The target is the ribonuclease VapC: MYLLDTNVISALRRPERLPPAVAQWAGAMNADEFFISAISILEIEQGILAKARVDAATGEILRQWFEVDVLIPFEDRIIPVDTEVALKCAALHVPDRQPERDGLIAATALVHAMTVVTRNVADFERTGVAILNPWHGIM

The starting minibinder is: SARRKVQKLAPVIRRTMPLLEAVPPGDPQEIRERIENLEGLVALLARMVAAIPGDRIAAQTLRDVRREFAESVRRVQ

A model of the two together, with the target as the first chain:
């Protein structure tokens, strides 16, 4: 089971821009193995709302992509931030604080025994979560 | 669920249809691109409905969306 970091979800919007090894890895996996955090929903929606304020046409393109390619296909695979995730996230911030959103994503993965898929391994190294970076070493 | 995905995709398609009429006159390439985008979304809806055979609500949704799409195309041609 894989929990996609926000930047990975965004990168998959343009599969023609992916390195071939990454595209092959994504294509070899069962779609049912991919999950996303409600925090990634927040981050993507926030970015679309901000873009639409300065470029309405691009905002509409991103809105359609988000609804058709993220919200609808992942309907049953978006993991909420519930009490168990919140308690786990709090434990990740003690003794050392983490960036708030990364901490919530890592806590979601720990609670649900998922591997975080990310390009930014350093963001998750200290959390004890299992990490996969398909950009830097598909074994 | 498959029915919920149909119920969520149909409004997206319906919100996209008026954009055909928003294209400035004299840009037939942009109209074609928007029609192609809508055709792709309607085809996706049809595949979702085919995956739940016997669902009368989903089948009716697809029929309604197809009718509305055909009407929208006629208005811009």
């Amino acid at each position: 089971m894989y929990l996609l970091d926000t930047n990975v979800i965004s990168a998959l919007r343009r599969p023609e821009r992916l390195p071939p090894a990454v595209a092959q890895w994504a294509g070899a996996m069962n779609a049912d193995e991919f999950f996303i955090s409600a925090i990634s929903i927040l981050e993507i929606e926030q970015g679309i709302l901000a873009k639409a304020r300065v470029d309405a046409a691009t905002g509409e393109i991103l809105r359609q992509w988000f609804e058709v390619d993220v919200l609808i296909p992942f309907e049953d695979r978006i993991i909420p931030v519930d009490t168990e995730v919140a308690l786990k996230c709090a434990a990740l911030h003690v003794p050392d604080r983490q960036p708030e959103r990364d901490g919530l994503i890592a806590a979601t993965a720990l609670v649900h025994a998922m591997t975080v898929v990310t390009r930014n391994v350093a963001d998750f190294e200290r959390t004890g979560v299992a990490i996969l970076n398909p950009w830097h070493g598909i074994m | 669920s498959a029915r919920r995905k149909v119920q969520k995709l149909a409004p997206v398609i319906r919100r996209t249809m008026p954009l055909l009429e928003a294209v400035p006159p004299g840009d037939p390439q942009e109209i074609r691109e928007r029609i192609e985008n809508l055709e792709g979304l309607v085809a996706l809806l049809a595949r979702m409905v085919a995956a739940i055979p016997g669902d009368r609500i989903a089948a009716q949704t697809l029929r309604d969306v197809r009718r509305e799409f055909a009407e929208s195309v006629r208005r811009v041609q």

All structures and outcomes here come from computation, and none is measured by experiment.

Round 1 makes three replacements in the binder: p.Thr16Ile and p.Leu19Gln in helix 1, and p.Glu30Arg in helix 2. Thr16 only grazes target Gln64, and the other two have no lasting target contact. Due to these replacements, the predicted interaction is reinforced, and this variant becomes the parent, the design that further replacements build on. Ile16 now rests against target Gln64, Gln19 just reaches target Glu60, and Arg30 finds no steady partner. Better packing may help, as may a more positive charge facing an acidic surface, but the contributions cannot be separated.

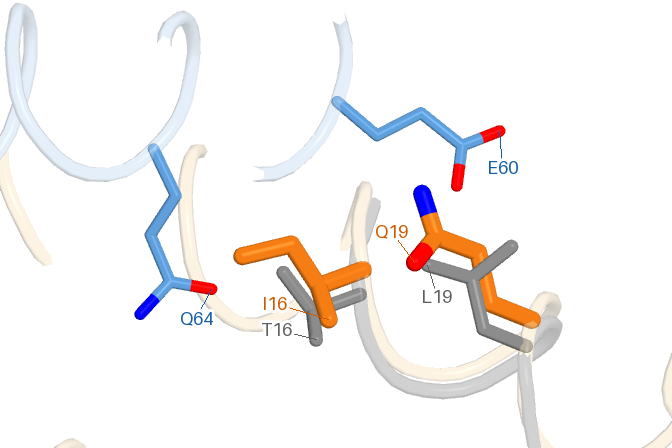
The p.Thr16Ile and p.Leu19Gln replacements beside target Glu60 and Gln64, with old side chains gray, new ones orange and target residues blue. Each close-up shows one of several predicted models, with close polar atoms joined by dashes; the text counts only contacts that most of the models share.

Round 2 tries p.Ile31Lys and p.Leu44Phe, both in helix 2. Ile31 has no steady target contact, while Leu44 brushes target Val68. In this binder, the pair reduces predicted binding, so the parent stays. Phe44 does settle against target Val68, and Lys31 stays out of the interface. Either the ring's bulk or the loss of a hydrophobic side chain at position 31 may disturb the binder's own packing.

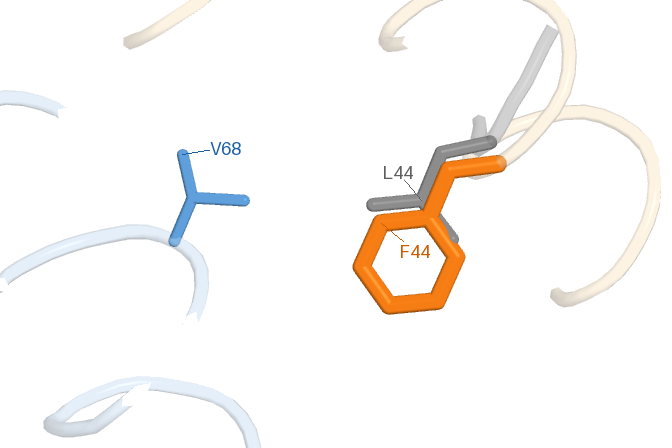
The p.Leu44Phe replacement next to target Val68.

Round 3 tests p.Ala51Gly, at a helix 2 position that does not engage the target. The model output is essentially unaltered binding, and the replacement is not kept. Glycine makes no contact either. It usually destabilizes a helix relative to alanine, but any such cost seems unimportant here.

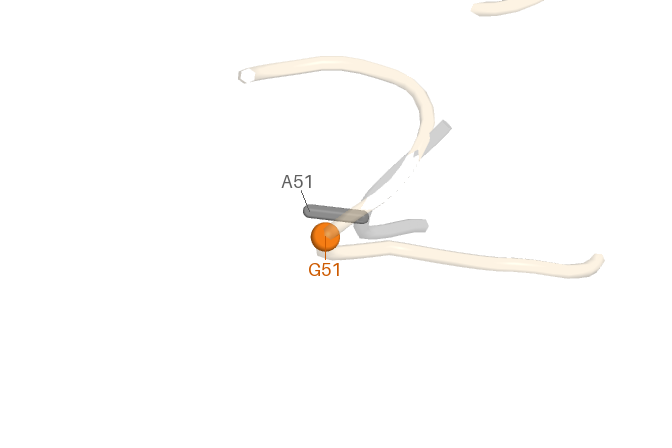
The p.Ala51Gly replacement, with no target residue near enough to draw.

Round 4 applies p.Ile16Leu to the helix 1 residue lying against target Gln64. Note that this is expected to weaken the complex, so Ile16 stays. Leu16 only skims target Gln64. Elsewhere, binder Arg34 loses its salt bridge to target Glu60, and binder Lys5 comes near the similarly charged target Arg77. Since leucine and isoleucine are isomers, shape is the likely issue: isoleucine branches closer to the backbone and may fill this spot better.

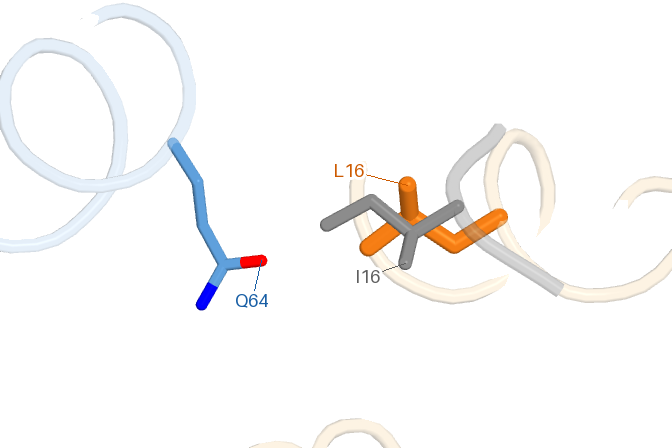
The p.Ile16Leu replacement beside target Gln64.

Round 5 combines p.Val12Ala in helix 1 with p.Leu41Phe in helix 2. Val12 sits against target Glu67, and Leu41 against target Gln64 and Val68. Due to this pair, the modelled interaction is reinforced, and both pass into the new parent. Phe41 spreads across target Gln64, Trp65, Val68 and Asp69, while Ala12 lightly touches target Glu67, Val68 and Ile72. Binder Lys5 gains packing with target Glu75 and a salt bridge to target Asp76, though it also nears target Arg77, and binder Arg4 loses its packing with that glutamate. Plausibly the ring covers more of the target helix while alanine makes room, but neither is tested alone.

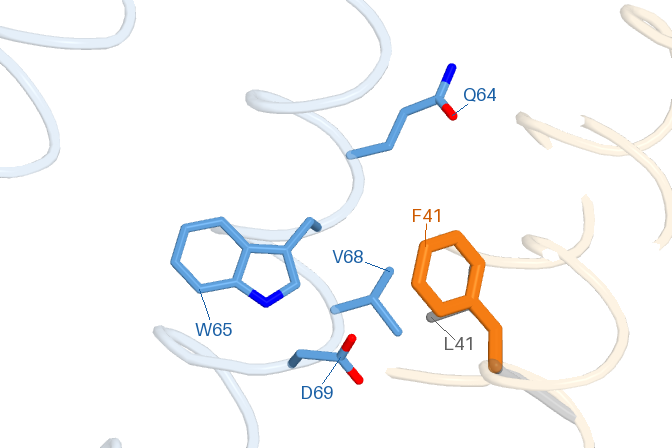
The p.Leu41Phe replacement with target Gln64, Trp65, Val68 and Asp69, the old binder overlaid on the new pose.

Round 6 brings p.Leu9Val and p.Arg15Tyr to helix 1. Leu9 lies on target Val68 and Ile72, and Arg15 forms a salt bridge with target Glu67. In this binder, the pair sharply reduces predicted binding and is dropped. The variant cannot be placed reliably on the target, so there are no new contacts to read. Valine may fall short of the hydrophobic patch, and tyrosine lacks the charge for the bridge.

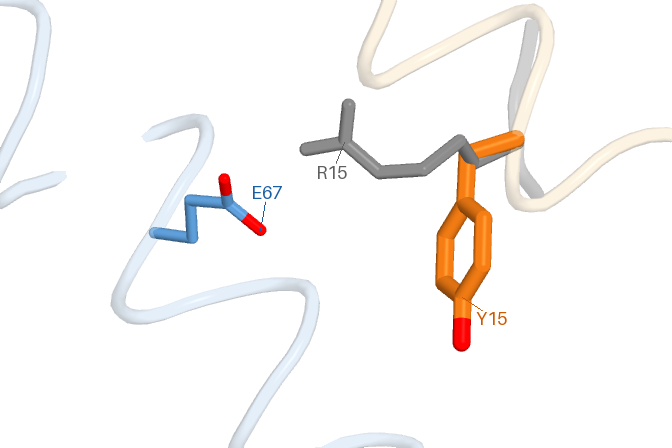
The p.Arg15Tyr replacement near target Glu67, overlaid on the parent's pose.

Round 7 makes p.Arg15Leu, p.Arg34Ala and p.Phe41Trp. Arg15 pairs with target Glu67, Arg34 in helix 2 pairs with target Glu60, and Phe41 covers the patch around target Trp65. The model output is severely impaired binding, and the parent stands. No dependable bound arrangement emerges. Removing two salt bridges could be enough to explain this, so it says little about whether tryptophan alone would fit.

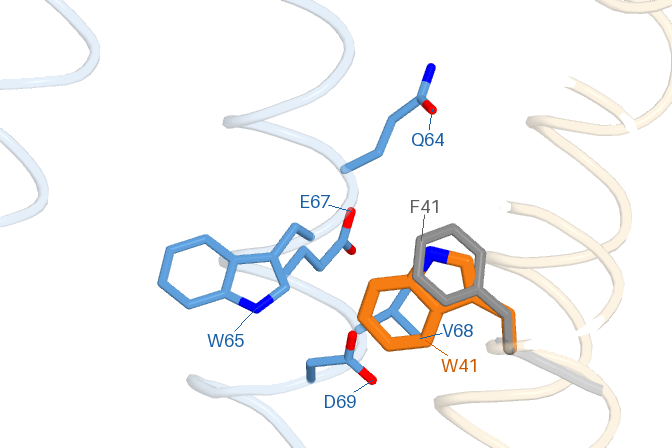
The p.Phe41Trp replacement on the parent's pose, with target Gln64, Trp65, Glu67, Val68 and Asp69.

Round 8 tries p.Ile16Lys, p.Arg34Gln and p.Phe41Leu. Ile16 and Phe41 both contact target Gln64, and Arg34 bridges to target Glu60. Note that this set is expected to weaken the complex greatly, and it is discarded. Its position on the target is uncertain. A charge at a packing site, a neutral amide in place of a salt bridge and a smaller side chain at 41 could each contribute.

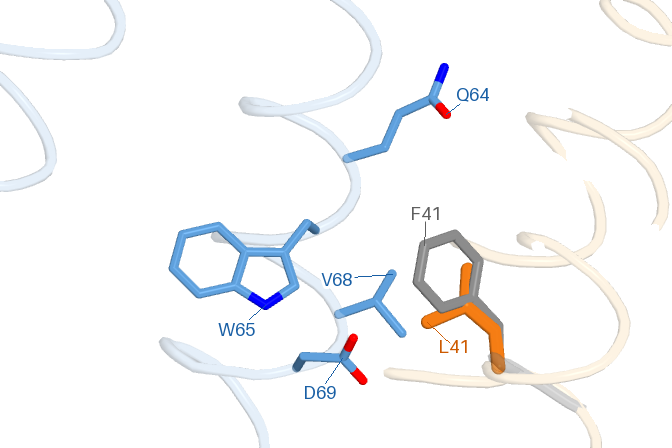
The p.Phe41Leu replacement on the parent's pose, with target Gln64, Trp65, Val68 and Asp69.

Round 9 pairs p.Lys5Ile with p.Phe41Pro. Lys5, in helix 1, lies along target Ile72, Pro73 and Glu75, hydrogen bonds to that proline's backbone and bridges to target Asp76, while Phe41 rests on the target helix. Due to these replacements, the predicted interaction is badly undermined, and neither is kept. No trustworthy complex results. Isoleucine cannot make lysine's polar bonds, and proline both removes the aromatic ring and probably distorts helix 2.

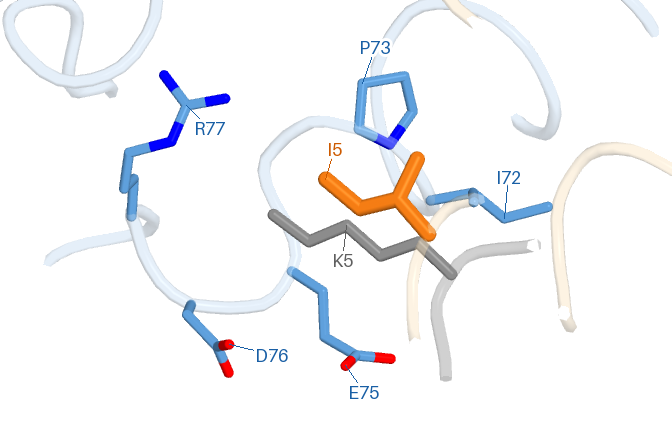
The p.Lys5Ile replacement beside target Ile72, Pro73, Glu75, Asp76 and Arg77.

Round 10 tests p.Ala12Gln with p.Phe41Leu. Ala12 grazes target Glu67, Val68 and Ile72, and Phe41 meets the same valine from helix 2. In this binder, the combination greatly reduces computed binding, so the parent is unchanged. The binding geometry is unresolved. Leucine at 41 is compatible with a bound pose in the earlier parents, so crowding by glutamine may be adding to the loss of the ring.

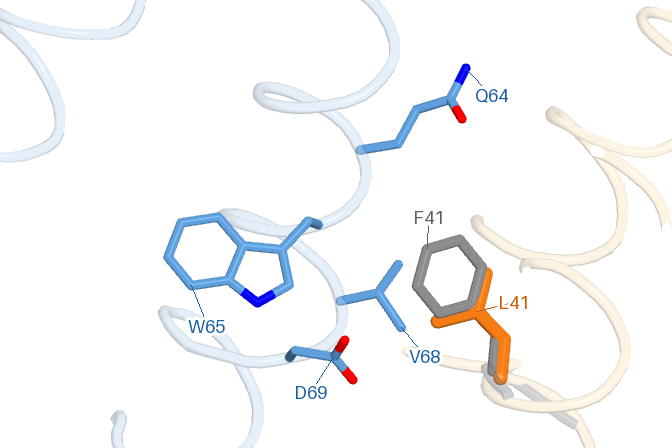
Target Gln64, Trp65, Val68 and Asp69 around p.Phe41Leu, overlaid on the parent's pose.

Round 11 makes p.Lys5Arg, p.Lys8Asp and p.Ile16Met along helix 1. Lys5 binds the target loop around Asp76, Lys8 lies on target Ile72 and bridges to target Glu75, and Ile16 meets target Gln64. The model output is heavily impaired binding, and all three are set aside. Without a credible pose the cause is a guess, but Asp8 is a natural suspect because it would put a negative charge opposite target Glu75.

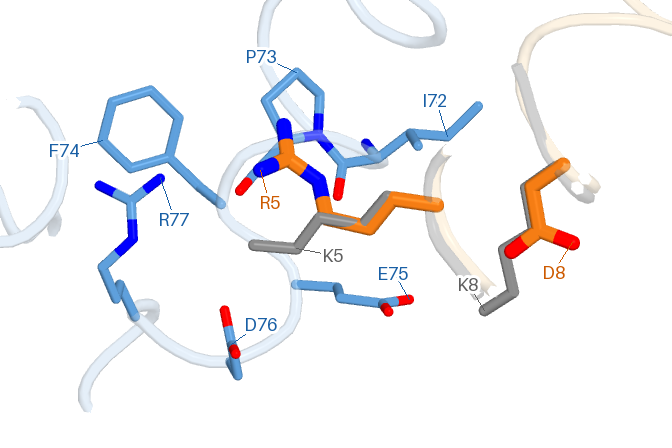
The p.Lys5Arg and p.Lys8Asp replacements on the parent's pose, with target residues Ile72 through Arg77.

Round 12 applies p.Leu9Phe alone, where leucine contacts target Val68 and Ile72. Note that this is expected to weaken the complex substantially, so Leu9 stays. The variant has no well-defined placement. Being hydrophobic is apparently not enough here, and a rigid ring may be too bulky for the space leucine fills.

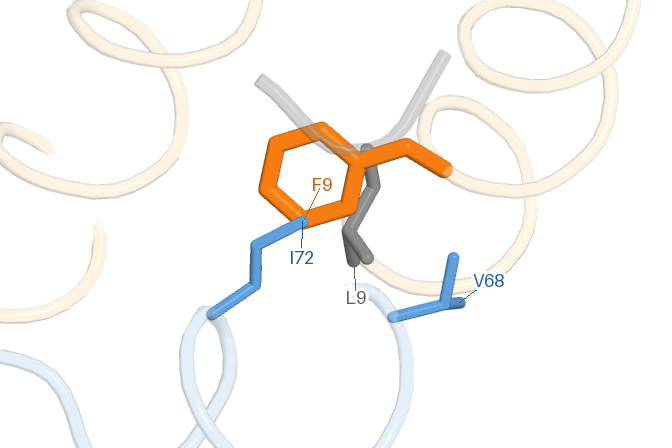
The p.Leu9Phe replacement beside target Val68 and Ile72.

Round 13 tries p.Arg4Tyr near the start of helix 1, where arginine forms a salt bridge with target Glu75. Due to this replacement, the modelled interaction is strongly undermined, and Arg4 is retained. No new contacts can be assigned with confidence. Tyrosine is neutral, which suggests that charge pairing with this acidic loop matters even with binder Lys8 serving the same glutamate.

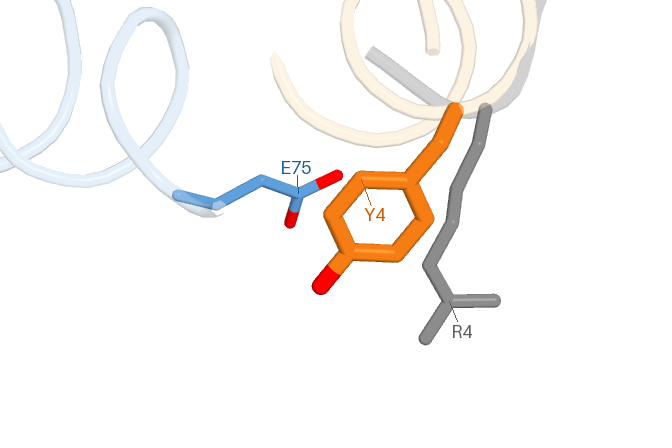
The p.Arg4Tyr replacement near target Glu75, overlaid on the parent's pose.

Round 14 tests p.Gln19Phe. In the current parent, this helix 1 glutamine hydrogen bonds to target Glu60 and Gln64. In this binder, the replacement markedly reduces predicted binding and is not adopted. The model settles on no reliable complex. Phenylalanine cannot make the amide's hydrogen bonds, and a nonpolar ring probably suits these polar neighbors poorly.

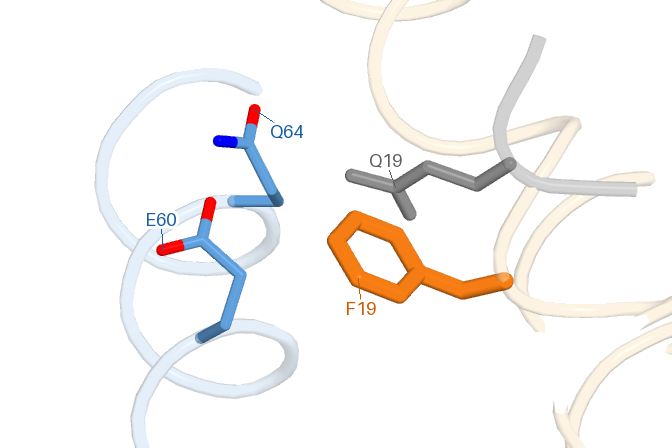
The p.Gln19Phe replacement beside target Glu60 and Gln64.

Round 15 combines p.Lys8Arg, p.Arg34Glu and p.Phe41Leu. Lys8 contacts target Ile72 and Glu75, Arg34 pairs with target Glu60, and Phe41 lies over target Trp65 and its neighbors. The model output is greatly impaired binding, so the parent carries on. The docking is too uncertain to inspect. Arg8 preserves the charge, but Glu34 would likely repel target Glu60, and the missing ring may compound that.

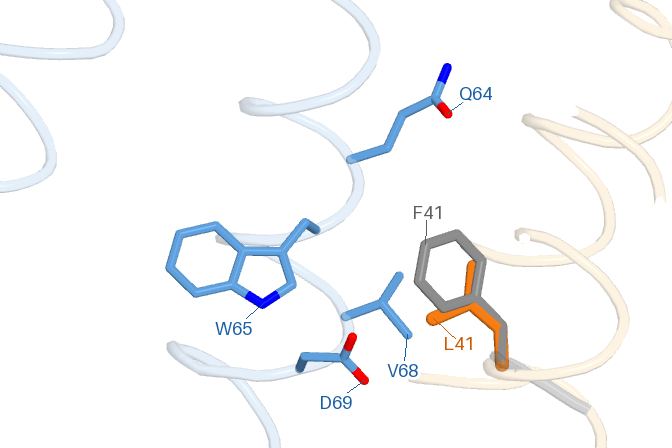
The p.Phe41Leu replacement facing target Gln64, Trp65, Val68 and Asp69 in the parent's pose.

Round 16 makes p.Ala12Tyr and p.Met48Tyr. Ala12 sits just within reach of target Glu67, Val68 and Ile72, and Met48 in helix 2 leans on target Pro73. Note that the pair is expected to weaken the complex severely, and it goes no further. No convincing pose is found. A large ring at position 12 could hold the helices off the target, although Tyr48 may share the blame.

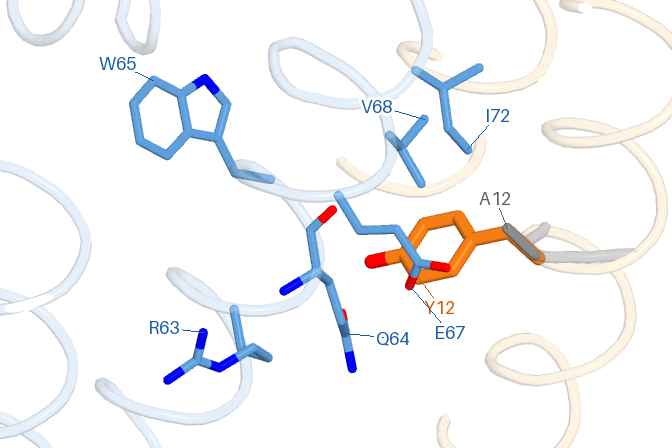
The p.Ala12Tyr replacement on the parent's pose, with target Arg63, Gln64, Trp65, Glu67, Val68 and Ile72.

Round 17 applies p.Phe41Val alone to the ring spanning target Gln64, Trp65, Val68 and Asp69. Due to this replacement, the predicted interaction is deeply undermined, and Phe41 stays. The variant's contacts cannot be established, but this time the loss belongs to position 41. Valine is probably too short to cover the patch, and it is also less comfortable in a helix.

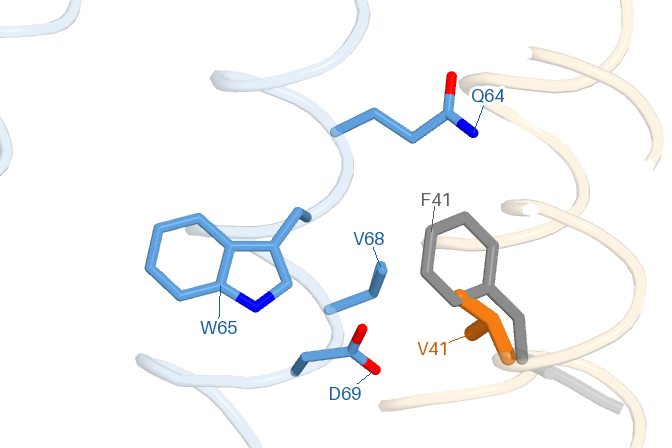
The p.Phe41Val replacement with target Gln64, Trp65, Val68 and Asp69.

Round 18 tries p.Pro18Arg in helix 1, where proline has no lasting target contact. In this binder, the replacement greatly boosts predicted binding and joins the parent. Arg18 has no steady target partner either. Binder Ala12 now sits more firmly against target Glu67, while binder Asn37 loses its hydrogen bond to target Gln64. These shifts do not explain so large a gain. Removing proline may regularize the helix, and the added positive charge may suit the acidic site.

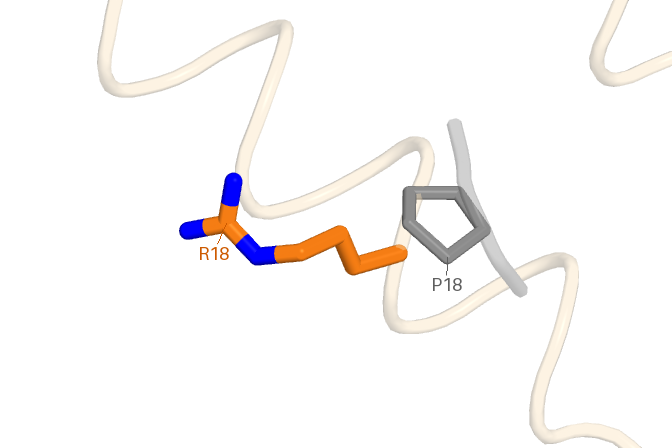
The p.Pro18Arg replacement, with no target residue near enough to draw.

Round 19 tests p.Ala12Trp, where alanine rests against target Glu67. The model output is drastically impaired binding, and Ala12 is kept. The variant cannot be positioned with any certainty. Tryptophan most likely has no room, which agrees with the glutamine and tyrosine variants here and with the smaller valine being accommodated at the start.

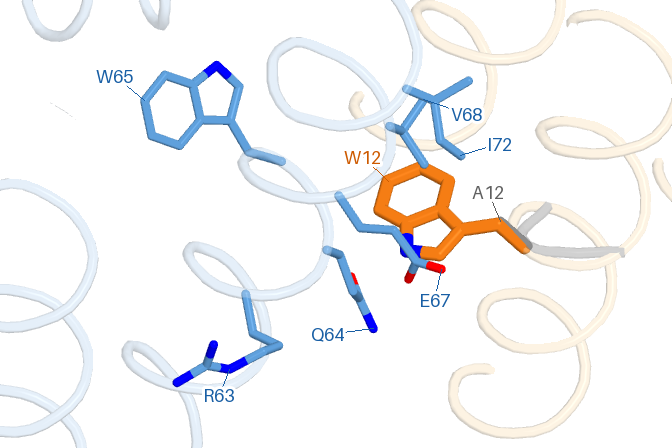
The p.Ala12Trp replacement on the parent's pose, with target Arg63, Gln64, Trp65, Glu67, Val68 and Ile72.

The best design overall is the parent from round 18, carrying p.Val12Ala, p.Thr16Ile, p.Pro18Arg, p.Leu19Gln, p.Glu30Arg and p.Leu41Phe. It is predicted to bind far better than the starting binder, and its interface is modelled with confidence.

Its sequence is: SARRKVQKLAPAIRRIMRQLEAVPPGDPQRIRERIENLEGFVALLARMVAAIPGDRIAAQTLRDVRREFAESVRRVQ

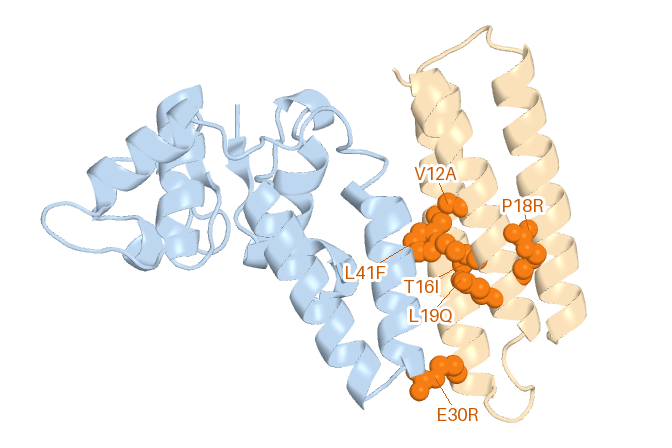
The whole final complex, with the target pale blue, the binder pale orange and side chains that differ from the start as orange spheres.

For this target, the predictions favor a closely fitted hydrophobic center. Binder Phe41 covers target Gln64, Trp65, Val68 and Asp69, and binder Leu9 lies on target Val68 and Ile72. Binder Ile16, Leu44 and Met48 add packing against target Gln64, Val68 and Pro73, respectively, while position 12 does best kept small.

Around that center, they favor positive side chains facing the target's acids: binder Arg4 and Lys8 to target Glu75, Lys5 to target Asp76, Arg15 to target Glu67, and Arg34 to target Glu60. Of these, only Arg4 is tested alone. Binder Gln19 supplies a hydrogen bond to target Gln64, and the final model also has binder Arg30 against target Ala57 and binder Glu33 paired with target Arg14. Position 18 prefers arginine to proline despite making no steady contact.

The predictions argue against bulk at binder position 12, phenylalanine at 9 or 19, leucine at 16, a smaller side chain at 41, and removing or reversing the positive charges that face the target's glutamates and aspartate.